# Mutations in an antibody Fv modelled against YlxP

The binder covered a surface of YlxP, a protein from candidate-phyla bacteria, made up of two helices, the adjoining loops and neighbouring strands. The helices presented charged and aromatic side chains, whereas the strand surface was largely hydrophobic.

Target sequence: MKITTLKIELFIKESQSLKDKRRVIKSLIDRIKNRYNVSIAEVGDNDSYKKSTIGLALVSNDVKFNDRQAKEILDFIYANPFVIIVKSETEIW

Starting Fv: VH: EVQLQQSGPELVKPGASVKMSCKASGYSSSYYVMHWNKQSHGKSLEWIGYIDPEDGTTGYNHKFKGKATLTVDKSSSTAYMDVRTLTSEDSAVYYCGRFSYYSGNYWGQGTTLTVSS VL: DVLMTQTPLSLPVSLGDQASISCRSSQTLLFDFGDSLLEWYLQKPGQSPKLLIYKASNLASGVPDRFSGSGSGTDFTLKISRVEAEDLGVYYCFQRLGQLSTFGGGTKLEIK

Structure prediction before any mutation:
């Protein structure tokens, strides 16, 4: 069993309230969950209207498969015009 | 490898509308957002907007709101852009493309639109 | 909207020369966490654009190390240490910080 975790710090463009941020982040998380077999949630910066930290976990029997999925998820987030990836950290367990 | 095939050139009269297409094919990362860009002759690229081909979510450059409309047909893997109320300023090459942090950029070959009376 | 201004519009060079291209934004691209959200692209004739540099100074995968990016905030520079024939084309800077991302006007790198 191979587990890859990804911790992603995001800046939310043009957000002026927690409601604005949560709309963007919920949409992003839901779209990722619909496309990838992943456990994902906001894990930090919950009280900030401009920032969000997303944590996710990928499980399979193949580290290379998890690595490809993690890169696809990062590219999916990168293509979102309402967020900016500030930092990403990948760990293999 | 992703290939983006755009529809052919269009010659149209002012005041009309045009709908152009961008069909994705080939091996790819399965989940990417499609961006549209305009390049007038001899000028830089202008970003028009994006569409998520999986669910139709869109966002637009404010300069193109009301001017361009982005849609998808997921079953055919085809994105569309409708440009309305055409003027000579809409004459340009229009590109669909994907911008990626890790993967290479994938662009269609461009659709040339000429608006002439 | 963020206005992106590139200079020069045309940069004639000889092969082997160093080349330097500037990009200026109308507002800071410096992000709360210290990164400047500026990208550099090369568009060769008849081809689509290719990413060269992200976050002002990071080389994209597969880009030769003769390319480098520098700058922060509002003023950015792309340098090519020794120009090769494959480097010819139009260079664009691109900002990702504003509500809608914008391209610079382009700089054509061409042979003298």
């Amino acid at each position: 069993m191979k587990i890859t975790t990804l911790k992603i710090e995001l800046f939310i463009k043009e957000s002026q309230s927690l409601k604005d941020k949560r709309r963007v982040i919920k949409s992003l998380i839901d779209r990722i969950k619909n496309r990838y077999n992943v456990s994902i949630a906001e894990v930090g910066d919950n009280d900030s209207y401009k920032k969000s930290t997303i944590g996710l976990a990928l499980v399979s029997n193949d580290v290379k498969f998890n690595d490809r999925q993690a890169k696809e998820i990062l590219d999916f987030i990168y293509a979102n015009p309402f967020v900016i990836i500030v930092k990403s950290e990948t760990e293999i367990w | 490898e992703v290939q983006l095939q755009q529809s052919g050139p269009e010659l149209v009269k002012p005041g009309a509308s045009v709908k152009m297409s961008c069909k994705a094919s080939g091996y790819s990362s399965s989940y990417y957002v499609m961006h549209w860009n305009k390049q007038s002759h001899g000028k830089s690229l202008e970003w028009i907007g994006y569409i998520d081909p999986e669910d139709g979510t869109t966002g637009y450059n404010h300069k193109f709101k009301g001017k361009a409309t982005l849609t998808v047909d997921k079953s055919s893997s085809t994105a569309y852009m409708d440009v309305r109320t055409l003027t000579s300023e809409d004459s340009a090459v229009y590109y669909c493309g994907r911008f990626s942090y890790y993967s290479g950029n994938y662009w269609g070959q461009g659709t040339t639109l000429t608006v002439s009376s | 909207d963020v206005l992106m201004t590139q200079t020069p519009l045309s940069l004639p060079v000889s092969l082997g020369d160093q080349a330097s291209i500037s990009c200026r934004s109308s507002q800071t691209l410096l992000f709360d966490f210290g990164d400047s959200l500026l990208e550099w692209y090369l568009q060769k004739p008849g081809q689509s654009p290719k990413l060269l540099i992200y976050k002002a100074s990071n080389l994209a995968s597969g880009v030769p190390d003769r390319f480098s990016g520098s700058g922060s905030g509002t003023d950015f520079t792309l340098k090519i240490s020794r120009v090769e024939a494959e480097d010819l084309g139009v260079y664009y800077c691109f900002q990702r910080l504003g509500q809608l991302s914008t391209f610079g006007g382009g700089t054509k790198l061409e042979i003298k």

The heavy chain lay over target R31 and R35 on one helix, K71 to A79 on the other, and loop residues Y36, P81 and F82. The light chain reached Y78, strand residues F11, I84 and V86, and loop residues K13 and E14. Numbering is sequential along each chain.

All structures and outcomes here were computational predictions, untested by experiment. Each mutant was made from the running best and compared with it, and a mutation was carried forward only if it ranked better.

## Light-chain E39W

Light-chain E39W ranked worse than the starting design. In CDR-L1, the glutamate had formed a hydrogen bond with target Y78. Tryptophan is much bulkier and lacks the carboxylate acceptor, so it may have fitted this polar contact poorly, although the mutant could not be placed reliably on the target.

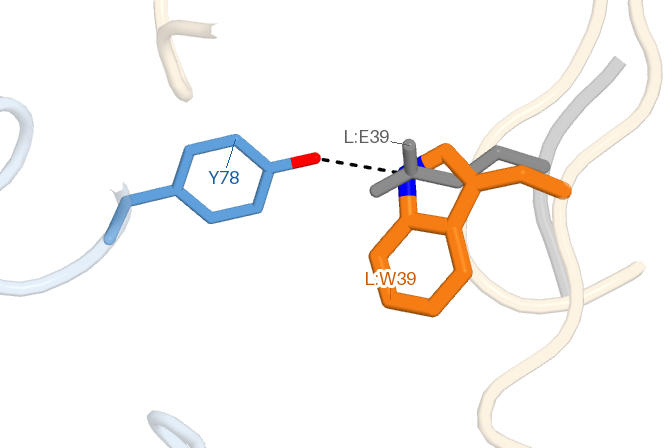
Light-chain E39W beside target Y78, with the old side chain in gray, the new one in orange and the target in blue. These views use one predicted model apiece and draw its polar contacts as dashes; the text goes by what most predictions agree on, which may be fewer bonds.

## Heavy-chain S100P

Heavy-chain S100P, in CDR-H3, ranked far worse. The serine had been hydrogen-bonded to target D75, as had the backbone of the next two residues. No dependable pose emerged, but proline restricts the backbone and lacks an amide hydrogen, which plausibly disturbed the loop around this aspartate.

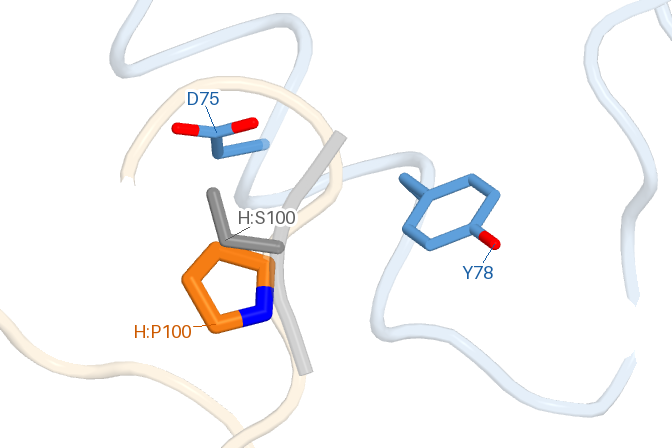
Heavy-chain S100P with target D75 and Y78.

## Heavy-chain S103V

The heavy-chain S103V mutant ranked worse. This CDR-H3 serine had also made a hydrogen bond to target D75. Valine would put a branched, nonpolar group beside the carboxylate in place of a hydroxyl, a likely penalty, though the mutant's pose was uncertain.

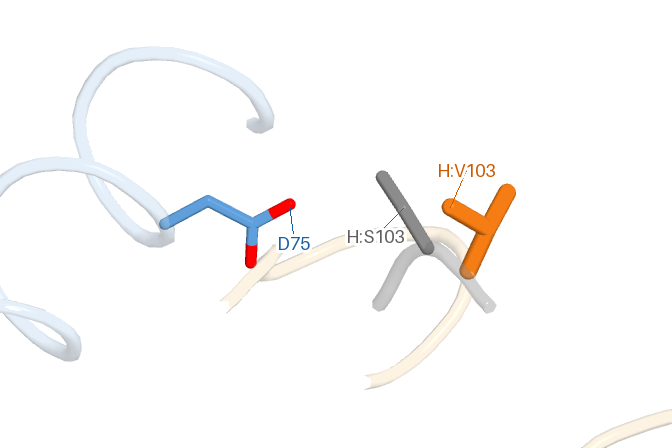
Heavy-chain S103V, laid onto the earlier design's pose, with target D75.

## Heavy-chain Y31E

With heavy-chain Y31E, the design ranked far worse. The CDR-H1 tyrosine had rested against target R35 and Y36, and the mutant had no trustworthy placement. An aromatic ring can lie along both arginine and tyrosine, whereas a strongly hydrated carboxylate was probably a poor substitute.

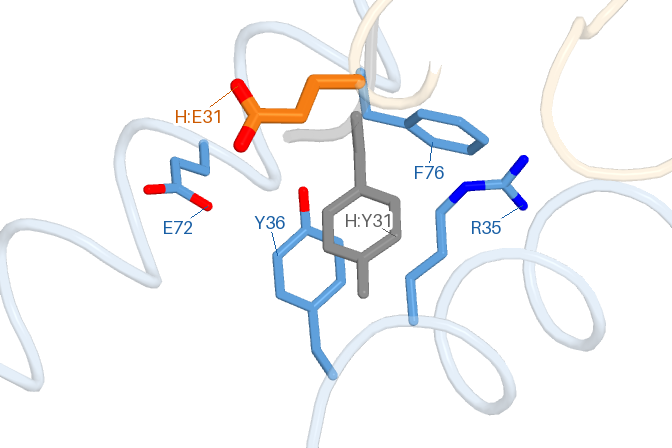
Heavy-chain Y31E with target R35, Y36, E72 and F76.

## Heavy-chain S29K

Heavy-chain S29K ranked worse. The CDR-H1 serine had made no consistent contact with the target, and the mutant's pose was unresolved, so the contacts offered no explanation. A long, charged side chain may have unsettled the loop.

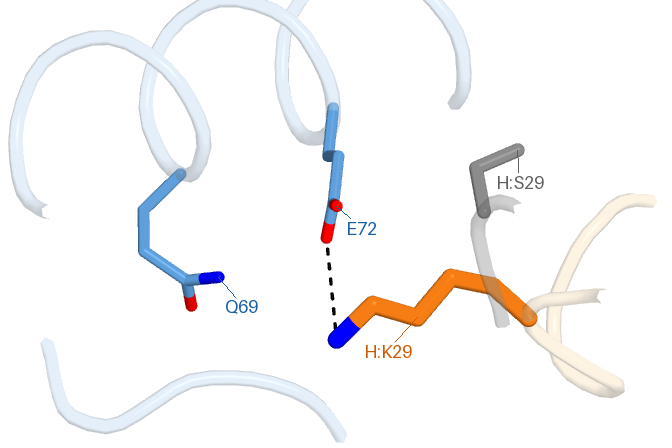
Heavy-chain S29K with target Q69 and E72.

## Heavy-chain D55T

Heavy-chain D55T ranked better and became the running best. The CDR-H2 aspartate had formed a salt bridge with target R31, which the threonine only grazed. Heavy-chain Y32 gained packing against target F76, V33 shifted from target A79 to P81, and E54 moved from target R35 to R31. Heavy-chain D52 lost its salt bridge to R35.

With D52 and E54 already in this loop, another acid may have been surplus, and removing it perhaps let the heavy chain settle more favorably.

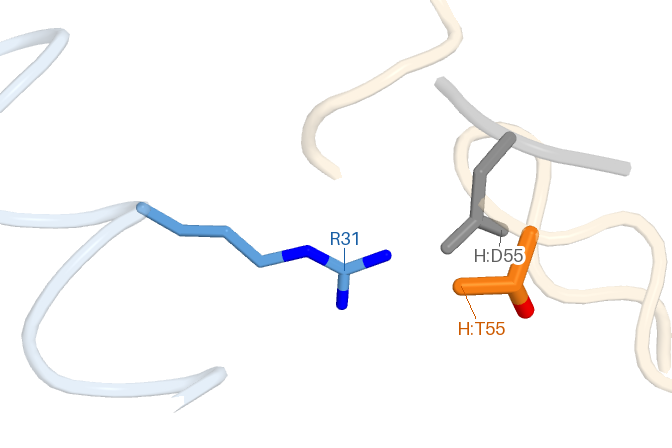
Heavy-chain D55T with target R31, the old binder laid onto the new pose.

## Heavy-chain F99E

The heavy-chain F99E mutant ranked far worse than the new running best. In CDR-H3, the phenylalanine had packed against target Y78. The glutamate instead formed a salt bridge with target K13, and the Fv adopted a different pose. The ion pair apparently could not compensate for losing aromatic packing near the centre of the interface.

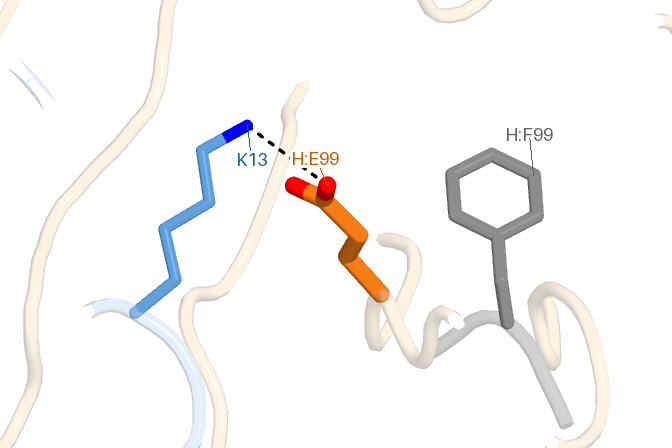
Heavy-chain F99E with target K13, the old binder laid onto the new pose.

## Heavy-chain Y101V

Heavy-chain Y101V ranked better and was carried forward alongside D55T. Like the tyrosine, valine at this CDR-H3 position packed against target Y78 and made a backbone hydrogen bond to D75. Light-chain R96 gained a hydrogen bond to Y78, while heavy-chain H35 lost one to the target A79 backbone and heavy-chain Y50 lost contact with target F82.

A compact hydrophobic side chain seemed sufficient here, although these mixed changes did not clearly account for the gain.

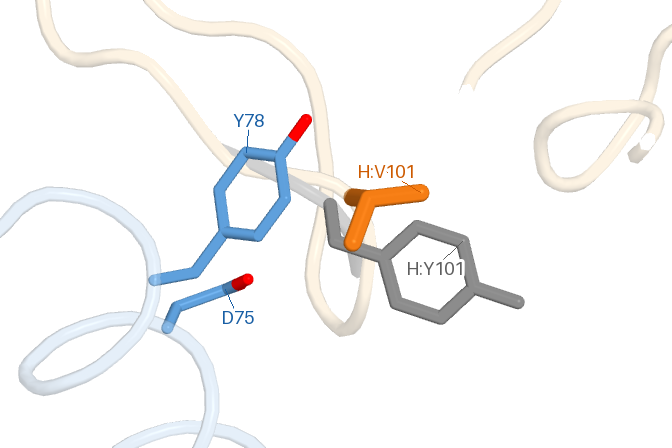
Heavy-chain Y101V with target D75 and Y78.

## Heavy-chain Y50K

Introducing heavy-chain Y50K made the design rank far worse. The CDR-H2 tyrosine had lain against target P81, but lysine found no lasting partner. Packing was also lost between heavy-chain V33 and P81, heavy-chain F99 and target Y78, and light-chain F31 and target V86, while heavy-chain E54 gained contact with target R35. Aromatic faces suit proline rings, and this one may have helped seat both chains.

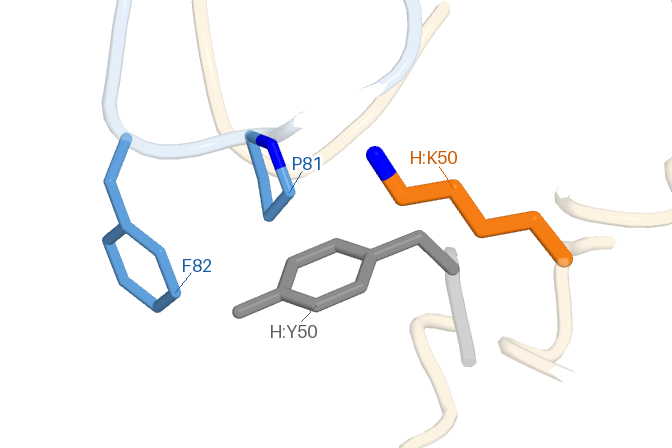
Heavy-chain Y50K with target P81 and F82.

## Heavy-chain S100G

Heavy-chain S100G ranked better and joined D55T and Y101V in the running best. By this stage the serine made only marginal contact with target D75 and Y78, as did the glycine. Further along CDR-H3, G104 gained a backbone hydrogen bond to D75 and S103 packed against target K71, while light-chain R96 lost its recently gained hydrogen bond to Y78.

Together with the proline result, this suggested that backbone freedom mattered more than the hydroxyl, with glycine letting the loop close around D75.

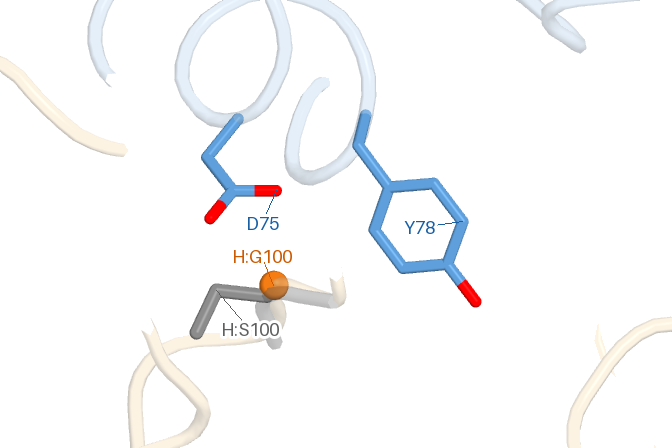
Heavy-chain S100G with target D75 and Y78.

## Heavy-chain S29T

Heavy-chain S29T ranked about the same as the running best and was not kept. The serine had brushed target R35, whereas threonine made no persistent contact. Heavy-chain R98 gained a salt bridge to target D75, without evident benefit. This peripheral position seemed to accept a small polar residue more readily than lysine.

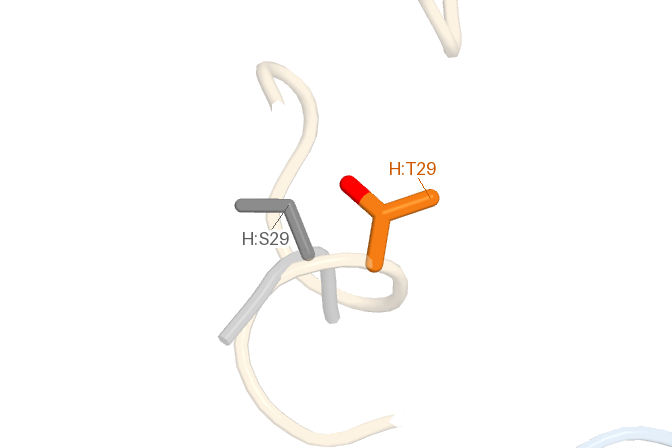
Heavy-chain S29T, with no target residue close enough to be drawn.

## Heavy-chain Y32N

The ranking was essentially unchanged by heavy-chain Y32N. The CDR-H1 tyrosine had hydrogen-bonded to the target E72 backbone and packed against D75 and F76, of which asparagine retained only the F76 contact. Heavy-chain Y31 gained a hydrogen bond to target Y36, and E54 gained salt bridges to target R31 and R35, possibly offsetting the losses.

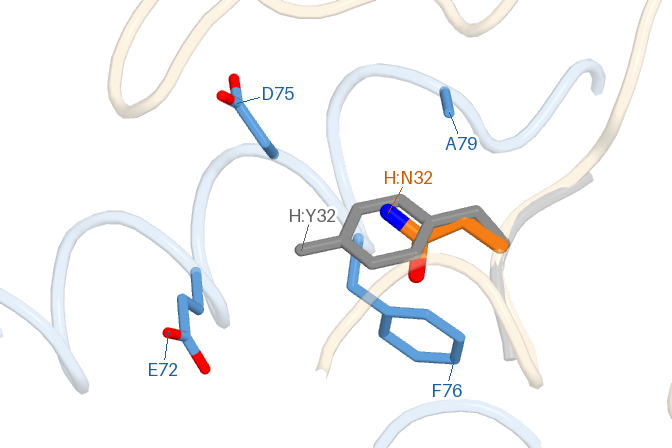
Heavy-chain Y32N with target E72, D75, F76 and A79.

## Heavy-chain Y32F

Heavy-chain Y32F ranked about level with the running best. Phenylalanine could not make the hydrogen bond to the target E72 backbone, but it packed against E72, D75 and F76. Heavy-chain E54 gained a salt bridge to target R35. The tyrosine hydroxyl thus looked dispensable, and contact with F76 was common to every residue tried here.

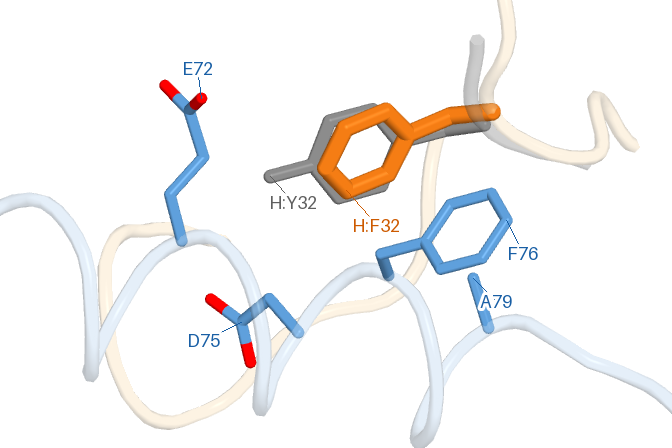
Heavy-chain Y32F with target E72, D75, F76 and A79.

## Heavy-chain Y31F

Heavy-chain Y31F ranked neither appreciably better nor worse. In the running best, the tyrosine packed against target R31, R35, Y36 and F76 and made a backbone hydrogen bond to R31. Phenylalanine showed only a backbone hydrogen bond to R35.

Heavy-chain Y32 lost its bond to the target E72 backbone but gained packing on A79, and heavy-chain E54 formed salt bridges with target R31 and R35. These gains may have balanced the lost packing.

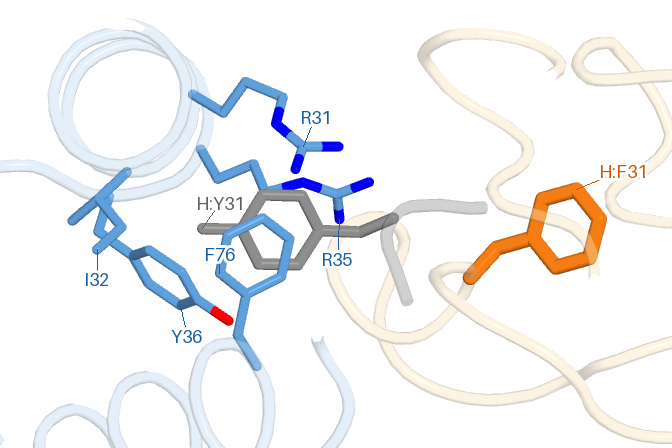
Heavy-chain Y31F with target R31, I32, R35, Y36 and F76.

## Heavy-chain S28G

Heavy-chain S28G left the ranking much as it was. The CDR-H1 serine had made hydrogen bonds to target Y36 and E72, whereas glycine only skimmed R35. Such bonds at the rim probably contributed little, since water can replace them.

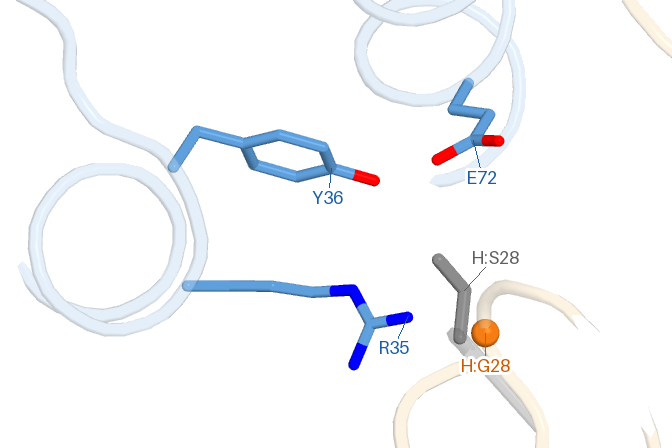
Heavy-chain S28G with target R35, Y36 and E72.

## Heavy-chain Y31E on the D55T/S100G/Y101V background

Heavy-chain Y31E again ranked far worse. Glutamate packed against target R35 and formed a salt bridge with it, but lost the tyrosine's contacts with R31, Y36 and F76. Heavy-chain F99 lost contact with target A79, and light-chain R96 no longer lay close to the like charge of target K13.

Since phenylalanine was tolerated despite also losing packing, the cost may have come from placing a charge beside this partly aromatic patch.

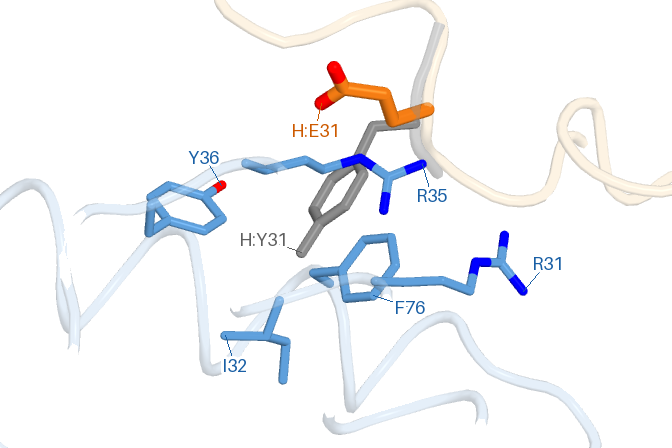
Heavy-chain Y31E with target R31, I32, R35, Y36 and F76.

## The final design and what YlxP favored

The overall best design carried heavy-chain D55T/S100G/Y101V and the original light chain. It ranked far better than the start, and its interface was predicted with confidence.

Final Fv: VH: EVQLQQSGPELVKPGASVKMSCKASGYSSSYYVMHWNKQSHGKSLEWIGYIDPETGTTGYNHKFKGKATLTVDKSSSTAYMDVRTLTSEDSAVYYCGRFGVYSGNYWGQGTTLTVSS VL: DVLMTQTPLSLPVSLGDQASISCRSSQTLLFDFGDSLLEWYLQKPGQSPKLLIYKASNLASGVPDRFSGSGSGTDFTLKISRVEAEDLGVYYCFQRLGQLSTFGGGTKLEIK

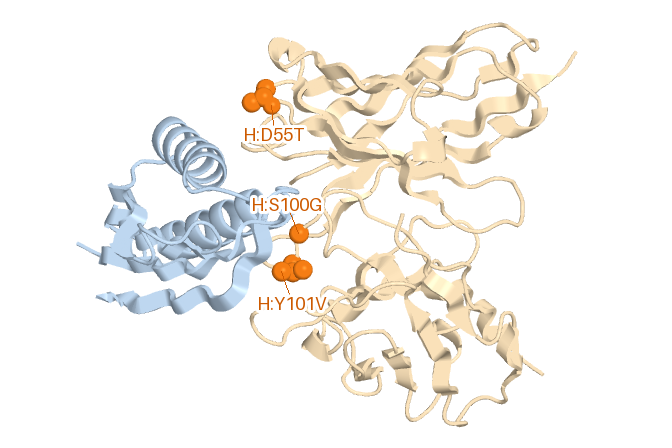
The final complex, with the target in pale blue, the binder in pale orange and the side chains that differ from the start as orange spheres.

The predictions favored an interface centred on target D75 and Y78. D75 was held by backbone hydrogen bonds from heavy-chain residues 101 to 104 and by the S103 hydroxyl, with flexible glycine preferred at position 100. Y78 was surrounded by heavy-chain F99, a compact V101 and Y102, with light-chain E39 as a polar partner.

On the flanks, the predictions favored aromatic rings at heavy-chain position 31, near target R35 and Y36, and at position 50, against P81. Heavy-chain D52 paired with target R31, while neutral threonine was preferred at position 55. Light-chain F31, F33 and L37 covered the hydrophobic strands, and R96, G98 and Q99 met the K13 and E14 loop, though none of these was varied. Heavy-chain positions 28 and 32 tolerated the substitutions tried.

The predictions disfavored proline at heavy-chain position 100, valine at 103, lysine at 29 and tryptophan at light-chain position 39. Above all, they disfavored replacing the aromatics at heavy-chain positions 31, 50 and 99 with charged residues, even when a new salt bridge formed.